Biochemist: This site on a Bacteroidota acylphosphatase sets a helix beside a sheet, mixing charged side chains, greasy patches and exposed backbone. How can a nanobody cover it while repaying the polar groups for the water they lose?

The target: MIQSIQLVITGRVQGVFYRASMRDKAEALGASGFVQNREDGSVYAEIEGEAQVLGKLIDWCHAGPAGARVDGVKATHQPAKGYQGFAIRRS

The starting nanobody: QVQLVESGGGLVQAEGSLRLSCLVSGDVNDFGQLGWYRQAPGKQREFVARIGYSGGITYADSVRGRFTISKDNSKKTLYLQMGSLQPEDTAVYYCRLQGDRTYWGQGTQVTVSS

Here is the predicted structure of the unmutated complex.
């Protein structure tokens, strides 16, 4: 069953290659969706895939790339949107 | 609100065992990463073990092979089984949840005598 989850990732998470690293991880795991920076300094993402795939991606999000300091990851379930692939979006 | 309550600490002889529990209560909208940290007197709080949302487990090198982290999602409880305890394991042990933000428990004292 495909699940869809919104993520709000807070901390020192912009300017540290978070979005590019997340896309790479999502592609390696086979998750779909997108990631973008927000004006408040957070990273926003929507991720879709099988529950086990998304759980592994969320665990990665709690750590982030080496330059990041993640303070929290807020996950909220949503109806599936049918994303194909994983993209970095602007605003 | 989210609350973390540790229990199971106490005084134990070297080479002994203890099992710590951490009850997670409140309005938790997902299971983030749960973990154990410890702080000995005069030292910084240090990582002990972590179990991720997907069940992936990480241990500090100093406890690998002696400690086992686990969770029971139905009881909202995190566990730390501590074996082969040594005096240097003496510390206050803290439960940590990193979810929408980071939450800490009050800690439980573990004292290992020789």
């Amino acid at each position: 069953m495909i699940q869809s989850i919104q993520l709000v990732i807070t901390g020192r998470v912009q300017g540290v290659f978070y979005r590019a690293s997340m896309r790479d991880k999502a592609e390696a795991l086979g998750a779909s969706g997108f990631v973008q920076n927000r004006e408040d300094g957070s990273v926003y993402a929507e991720i879709e895939g099988e529950a086990q795939v998304l759980g592994k991606l969320i665990d990665w999000c709690h750590a982030g790339p080496a330059g990041a300091r993640v303070d929290g990851v807020k996950a909220t379930h949503q109806p599936a949107k049918g994303y194909q692939g994983f993209a970095i979006r602007r605003s | 609100q989210v609350q973390l309550v540790e229990s199971g600490g106490g005084l134990v002889q070297a080479e002994g065992s203890l099992r710590l529990s951490c009850l997670v209560s409140g309005d938790v909208n997902d299971f983030g990463q749960l973990g154990w940290y410890r702080q000995a007197p005069g030292k910084q709080r240090e990582f002990v073990a972590r179990i991720g949302y997907s069940g992936g487990i990480t241990y500090a090198d100093s406890v690998r092979g002696r400690f086992t982290i686990s969770k029971d999602n139905s009881k909202k409880t995190l566990y730390l089984q501590m074996g082969s305890l040594q005096p240097e394991d003496t510390a206050v042990y803290y439960c940590r949840l990193q979810g929408d933000r980071t939450y800490w428990g009050q800690g439980t004292q573990v004292t290992v005598s020789s």

Structural biologist: Every structure and change in binding here is computed, not measured. Numbering is sequential along each chain, rather than by an antibody scheme.

Biochemist: Binder Gln98, in CDR3, hydrogen-bonds to the backbone and side chain of target His62. Would Gln98 to Lys be expected to raise or lower binding?

Structural biologist: Neither; it likely stays unchanged, so the baseline stands. Lysine bonds to the backbones of target His62 and Val70, perhaps offsetting the lost bonds to the histidine ring and between binder Thr102 and target Asp71.

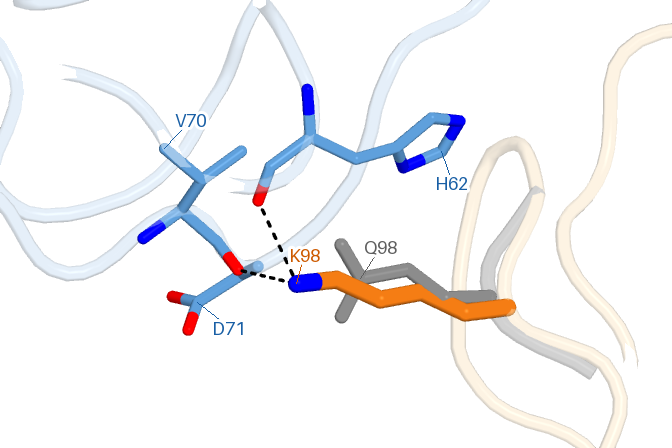
Gln98 to Lys near target His62, Val70 and Asp71, with the old side chain gray, the new orange and the target blue. Each close-up shows one of several predicted models, with close polar atoms joined by dashes; only those that persist from model to model count as bonds in the text.

Biochemist: Consider Phe31 to Tyr in CDR1 with Gly99 to Ser in CDR3. Phe31 has no steady contact; Gly99 pairs backbones with target Val73. What happens to binding?

Structural biologist: Predicted binding rises, and both enter the baseline. Tyr31 nestles against target Ile5, Ile58, Ala75 and His77, hydrogen-bonding to His77 and, through its backbone, His62. Ser99 keeps the pairing. A ring on greasy residues with an anchored hydroxyl could explain the gain, though neither replacement is isolated.

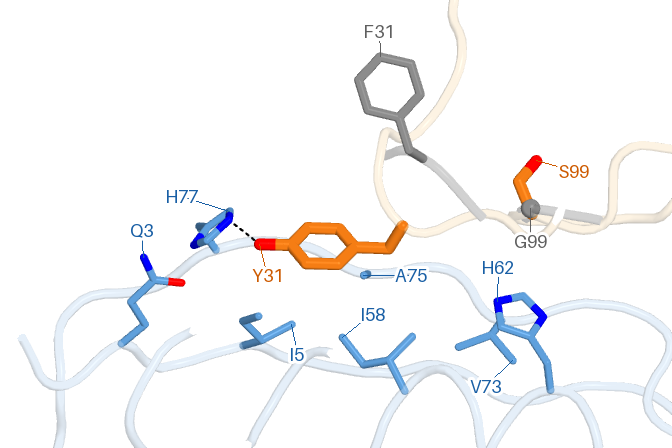
Phe31 to Tyr and Gly99 to Ser, with target Ile5, Ile58, His62, Val73, Ala75 and His77.

Biochemist: Asn29, in CDR1, hydrogen-bonds to target Ala75's backbone. Would Asn29 to Asp make the binder better?

Structural biologist: Probably not; it looks worse. Aspartate only grazes target Val73, Lys74 and Ala75, presumably because it cannot donate a hydrogen bond as the amide can.

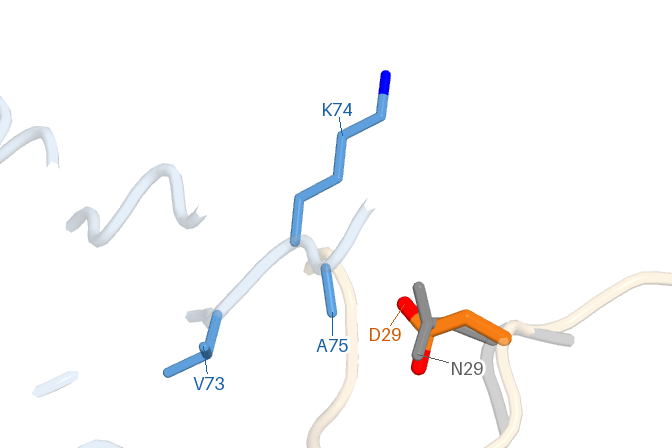
Asn29 to Asp beside target Val73, Lys74 and Ala75.

Biochemist: Gln98 now also rests against target His62 and Asp71, while CDR3's Thr102 bonds to Asp71's backbone. Is a candidate with Gln98 to Gly and Thr102 to Ser a poorer binder than the baseline?

Structural biologist: Yes, it is predicted to be poorer. Gly98 just brushes His62, and Ser102 hardly reaches Asp71. Both lose their hydrogen bonds, so either could be responsible.

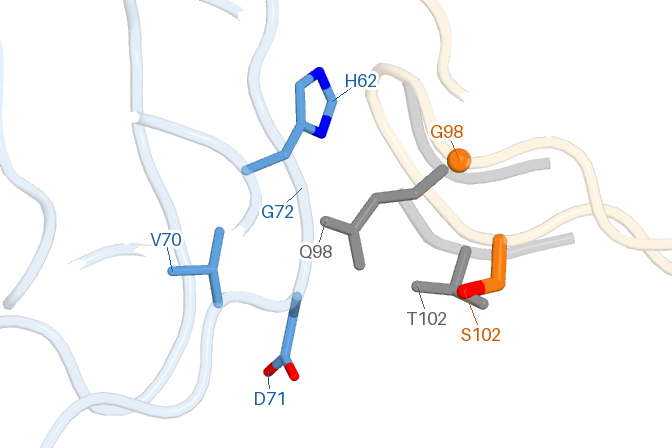
Gln98 to Gly and Thr102 to Ser near target His62 and Asp71.

Biochemist: CDR2's Ser54 touches target Gly55 and Lys56 and bonds to Asp59; CDR3's Asp100 lies against target Lys74. Would Ser54 to Phe with Asp100 to His outcompete the baseline?

Structural biologist: No, plausibly it would lose badly. The pose shifts: Phe54 lands on target Gln3, Ile5, Ala51, Leu54 and His77, while binder Tyr31 loses Ile5, Ile58 and His62. His100 still meets Lys74. The new ring may compete for Tyr31's patch.

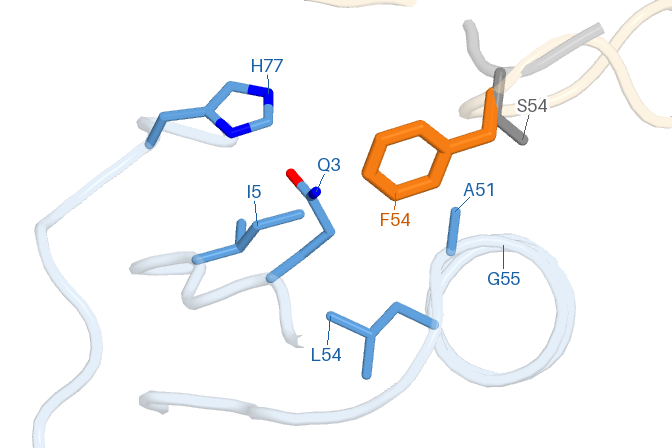
Ser54 to Phe near target Gln3, Ile5 and His77, with the old binder laid onto the new pose.

Biochemist: Is Asn29 to Asp with Asp100 to Leu, at the contacts with target Ala75 and Lys74, likely to make the binder stickier?

Structural biologist: No, likely far less sticky. No reliable pose emerges, so contacts cannot explain it. Asp29 alone costs less, suggesting Leu100 adds harm.

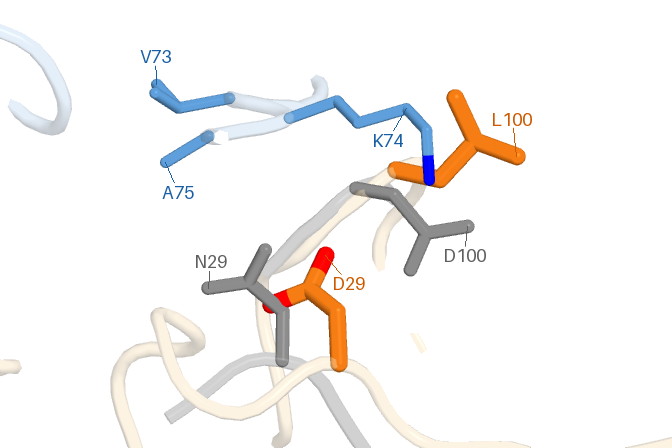
Asn29 to Asp and Asp100 to Leu, with target Val73, Lys74 and Ala75.

Biochemist: Ser99 pairs backbones with target Val73. Should Ser99 to Ala raise or lower binding?

Structural biologist: Neither, most likely, and serine stays. Alanine keeps the pairing, so the hydroxyl seems dispensable.

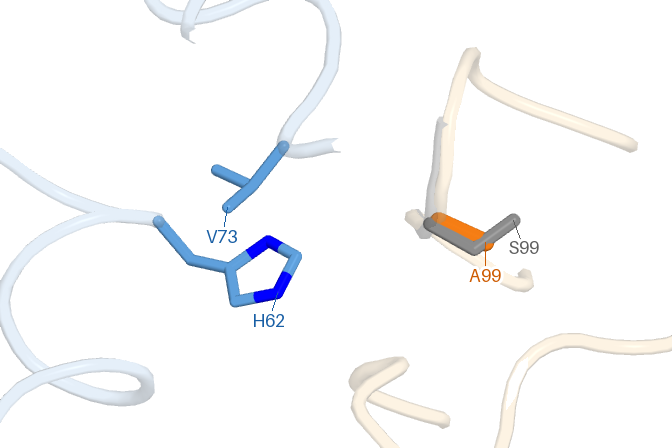
Ser99 to Ala beside target His62 and Val73.

Biochemist: Take Gly52 to Ala with Tyr53 to Arg, in CDR2. Gly52 skims target Asp59; Tyr53 rests on target Gly55 and bonds through its backbone to Asp59. Is binding raised, lowered or preserved?

Structural biologist: Greatly lowered, in the prediction. Ala52 presses on Asp59, Arg53 loses the bond, and binder Ser54 leaves target Lys56. The loop may be nudged off the helix.

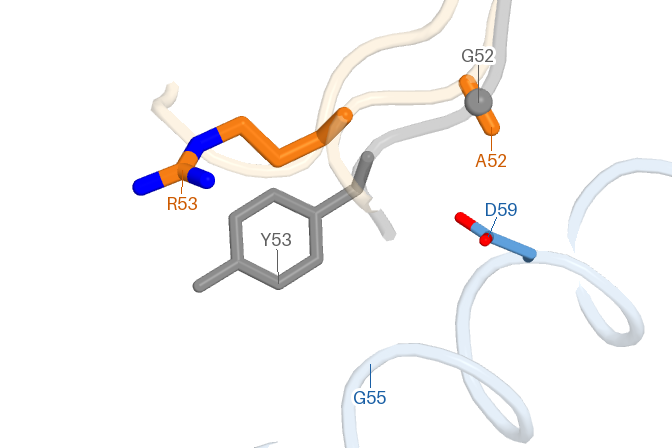
Gly52 to Ala and Tyr53 to Arg near target Gly55 and Asp59.

Biochemist: Would Gln98 to Met, at the hydrogen bonds to target His62, improve the binder?

Structural biologist: Probably not; it looks worse. Methionine touches target His62, Val70, Asp71 and Gly72 without hydrogen bonding. Since lysine is tolerated, this position seems to need a donor.

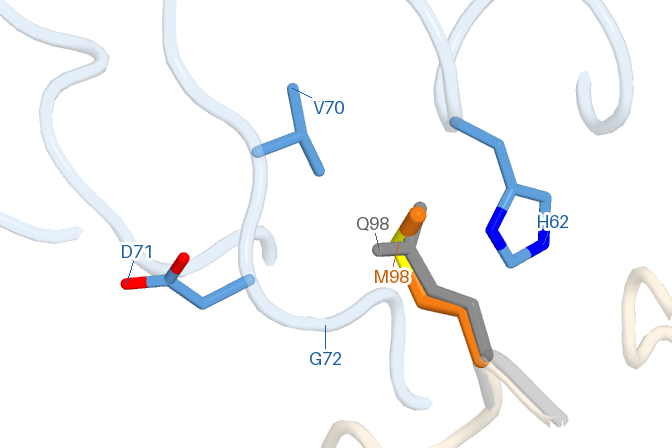
Gln98 to Met among target His62, Val70, Asp71 and Gly72.

Biochemist: Does Tyr53 to Arg alone, beside target Gly55 and Asp59, give a poorer binder?

Structural biologist: Yes, a far poorer one is predicted. The backbone bond to Asp59 survives and binder Gln98 gains target Val70, but the Gly55 contact goes. Perhaps a flat ring suits this surface better than a flexible cation.

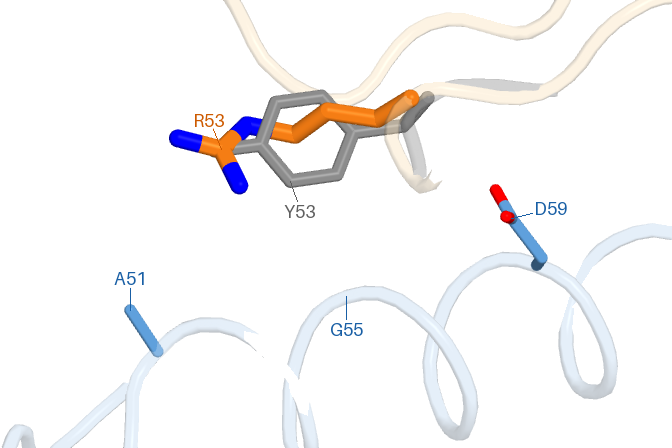
Tyr53 to Arg near target Ala51, Gly55 and Asp59.

Biochemist: Gly52 scarcely contacts target Asp59. Would Gly52 to His outcompete the baseline?

Structural biologist: No, it would plausibly lose. Histidine leans on Asp59, and binder Tyr53 gains target Ile58. Despite the added contact, a side chain here may crowd the aspartate.

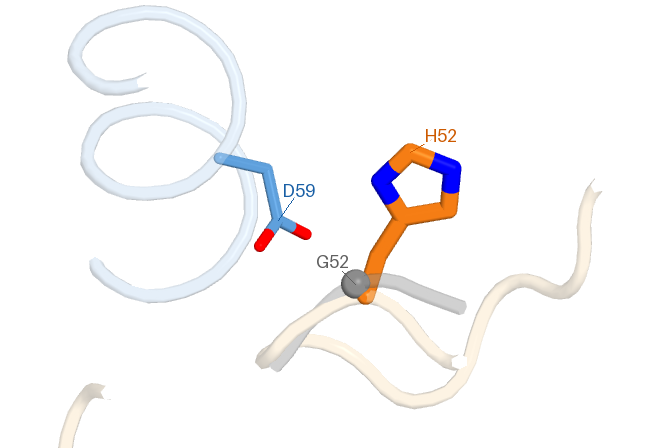
Gly52 to His beside target Asp59.

Biochemist: Gln33, in CDR1, sits against target His62. Is Gln33 to Val likely to be stickier?

Structural biologist: Yes, likely stickier, and it joins the baseline. Valine keeps the His62 contact, and binder Gln98 gains target Val70. A compact, nonpolar side chain may cover the histidine without the cost of burying an amide.

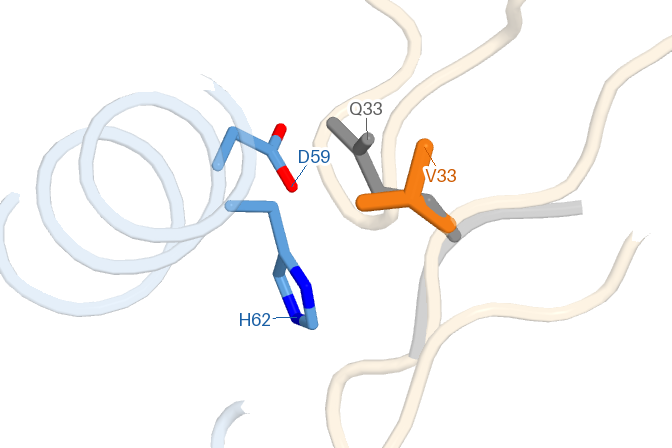
Gln33 to Val near target Asp59 and His62.

Biochemist: Val33 touches target His62, and Asp100 touches Lys74. Would you expect Val33 to Asn with Asp100 to Gln to raise or lower binding?

Structural biologist: Lower it sharply, most likely. Both contacts persist, but an amide returns beside His62 and the negative charge beside Lys74 disappears. Either could matter.

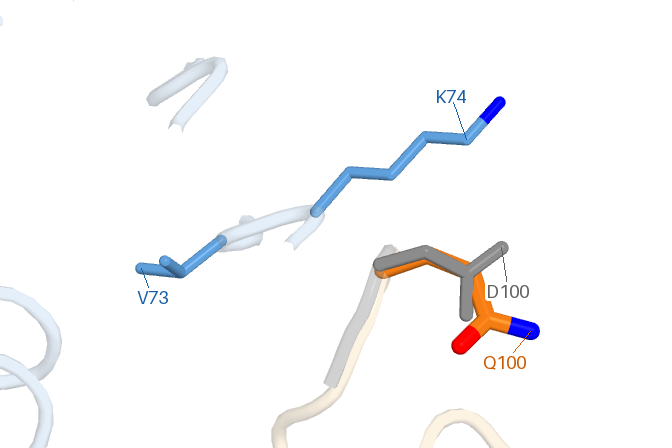
Asp100 to Gln beside target Val73 and Lys74.

Biochemist: Consider Gly52 to Arg, at the fringe of target Asp59. Does it raise, lower or preserve binding?

Structural biologist: It lowers predicted binding greatly. Arginine meets Asp59, but binder Gln98 loses its hold on target His62, bonding to Asp71's backbone instead. Bulk apparently outweighs any charge attraction.

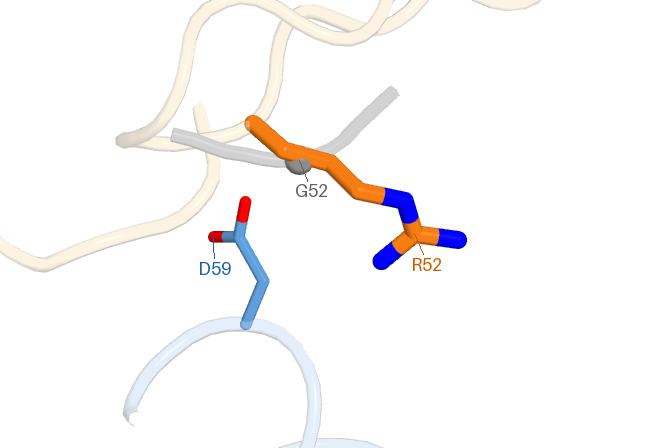
Gly52 to Arg beside target Asp59.

Biochemist: In this baseline, Tyr53 makes only its backbone bond to target Asp59. Would Tyr53 to Arg be better here?

Structural biologist: Probably not; it looks far worse. That bond remains, so the contacts leave the loss unexplained.

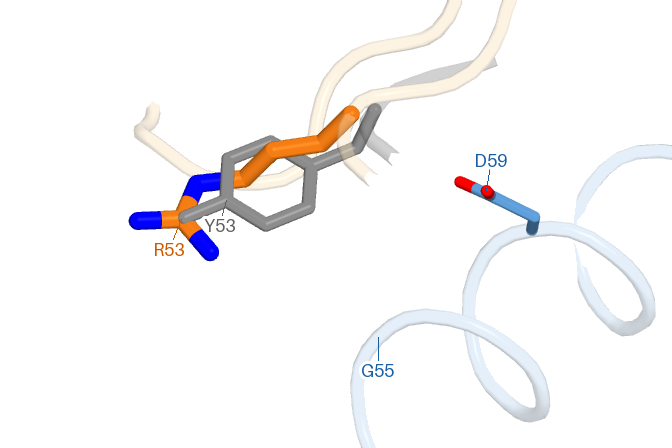
Tyr53 to Arg near target Gly55 and Asp59.

Biochemist: Asn29 bonds to target Ala75; Ser54 touches target Lys56 and bonds through its backbone to Asp59. Is Asn29 to Asp with Ser54 to Thr a poorer binder?

Structural biologist: Yes, poorer by prediction. Thr54 adds target Gly55 and another bond to Asp59, but Asp29 loses its bond, which may be enough to explain the decline.

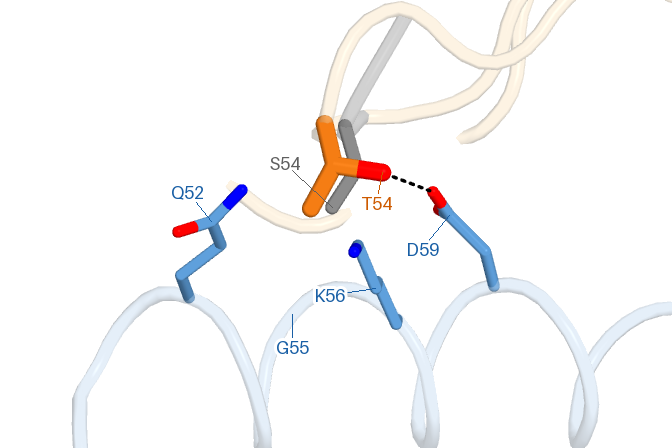
Ser54 to Thr near target Gln52, Gly55, Lys56 and Asp59.

Biochemist: Would Ser54 to Thr with Asp100 to Ile, beside target Lys56, Asp59 and Lys74, outcompete the baseline?

Structural biologist: No, plausibly it would lose heavily. Thr54 makes the same additions, and Ile100 still touches Lys74. Every candidate lacking Asp100 fares far worse, implicating its charge, though each carries a second replacement.

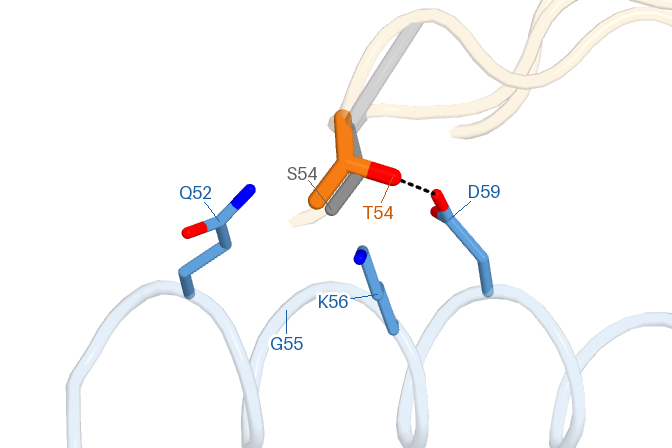
Ser54 to Thr with target Gln52, Gly55, Lys56 and Asp59.

Biochemist: Arg96, in CDR3, only brushes target Val70. Is Arg96 to Leu likely to be stickier?

Structural biologist: No, likely unchanged, so arginine stays. Leucine has no steady contact, and binder Gln98 loses Val70; both contacts seem peripheral.

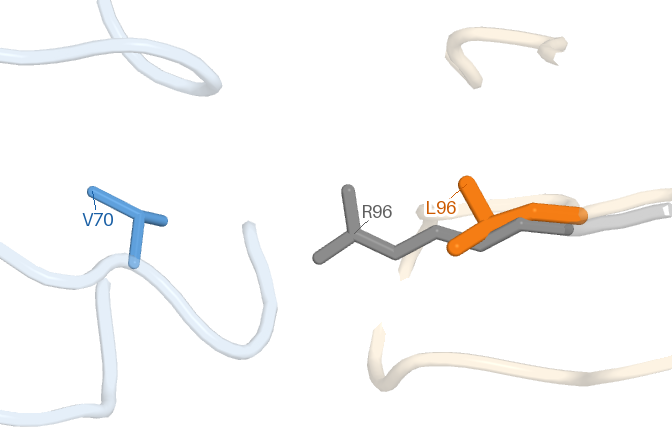
Arg96 to Leu near target Val70.

Biochemist: Which design is best overall?

Structural biologist: The one carrying Phe31 to Tyr, Gln33 to Val and Gly99 to Ser. It is predicted to bind far better than the start, with a confidently modelled interface.

Its sequence: QVQLVESGGGLVQAEGSLRLSCLVSGDVNDYGVLGWYRQAPGKQREFVARIGYSGGITYADSVRGRFTISKDNSKKTLYLQMGSLQPEDTAVYYCRLQSDRTYWGQGTQVTVSS

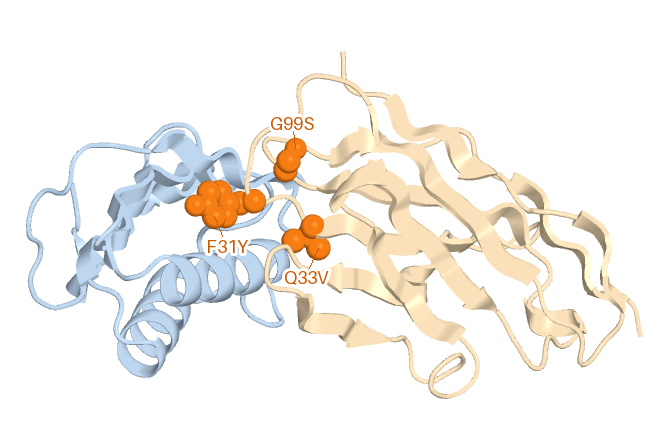
The final complex, target pale blue and binder pale orange, with side chains differing from the start as orange spheres.

Biochemist: What does this target want from a binder?

Structural biologist: The predictions favor Tyr31 on the patch around target Ile5, Ile58 and His77, and compact, nonpolar Val33 against His62. They favor side-chain donors at binder positions 29 and 98, facing the backbones of Ala75 and His62. Along the target's strand, serine or alanine at 99 pairs with Val73, Thr102 holds Asp71, and an acid at 100 probably complements Lys74. By Asp59, they favor Gly52, Tyr53 and a small hydroxyl side chain at 54. They disfavor Asp29, Met98, bulk at 52, Arg53 and, less certainly, Phe54 or losing the charge at 100.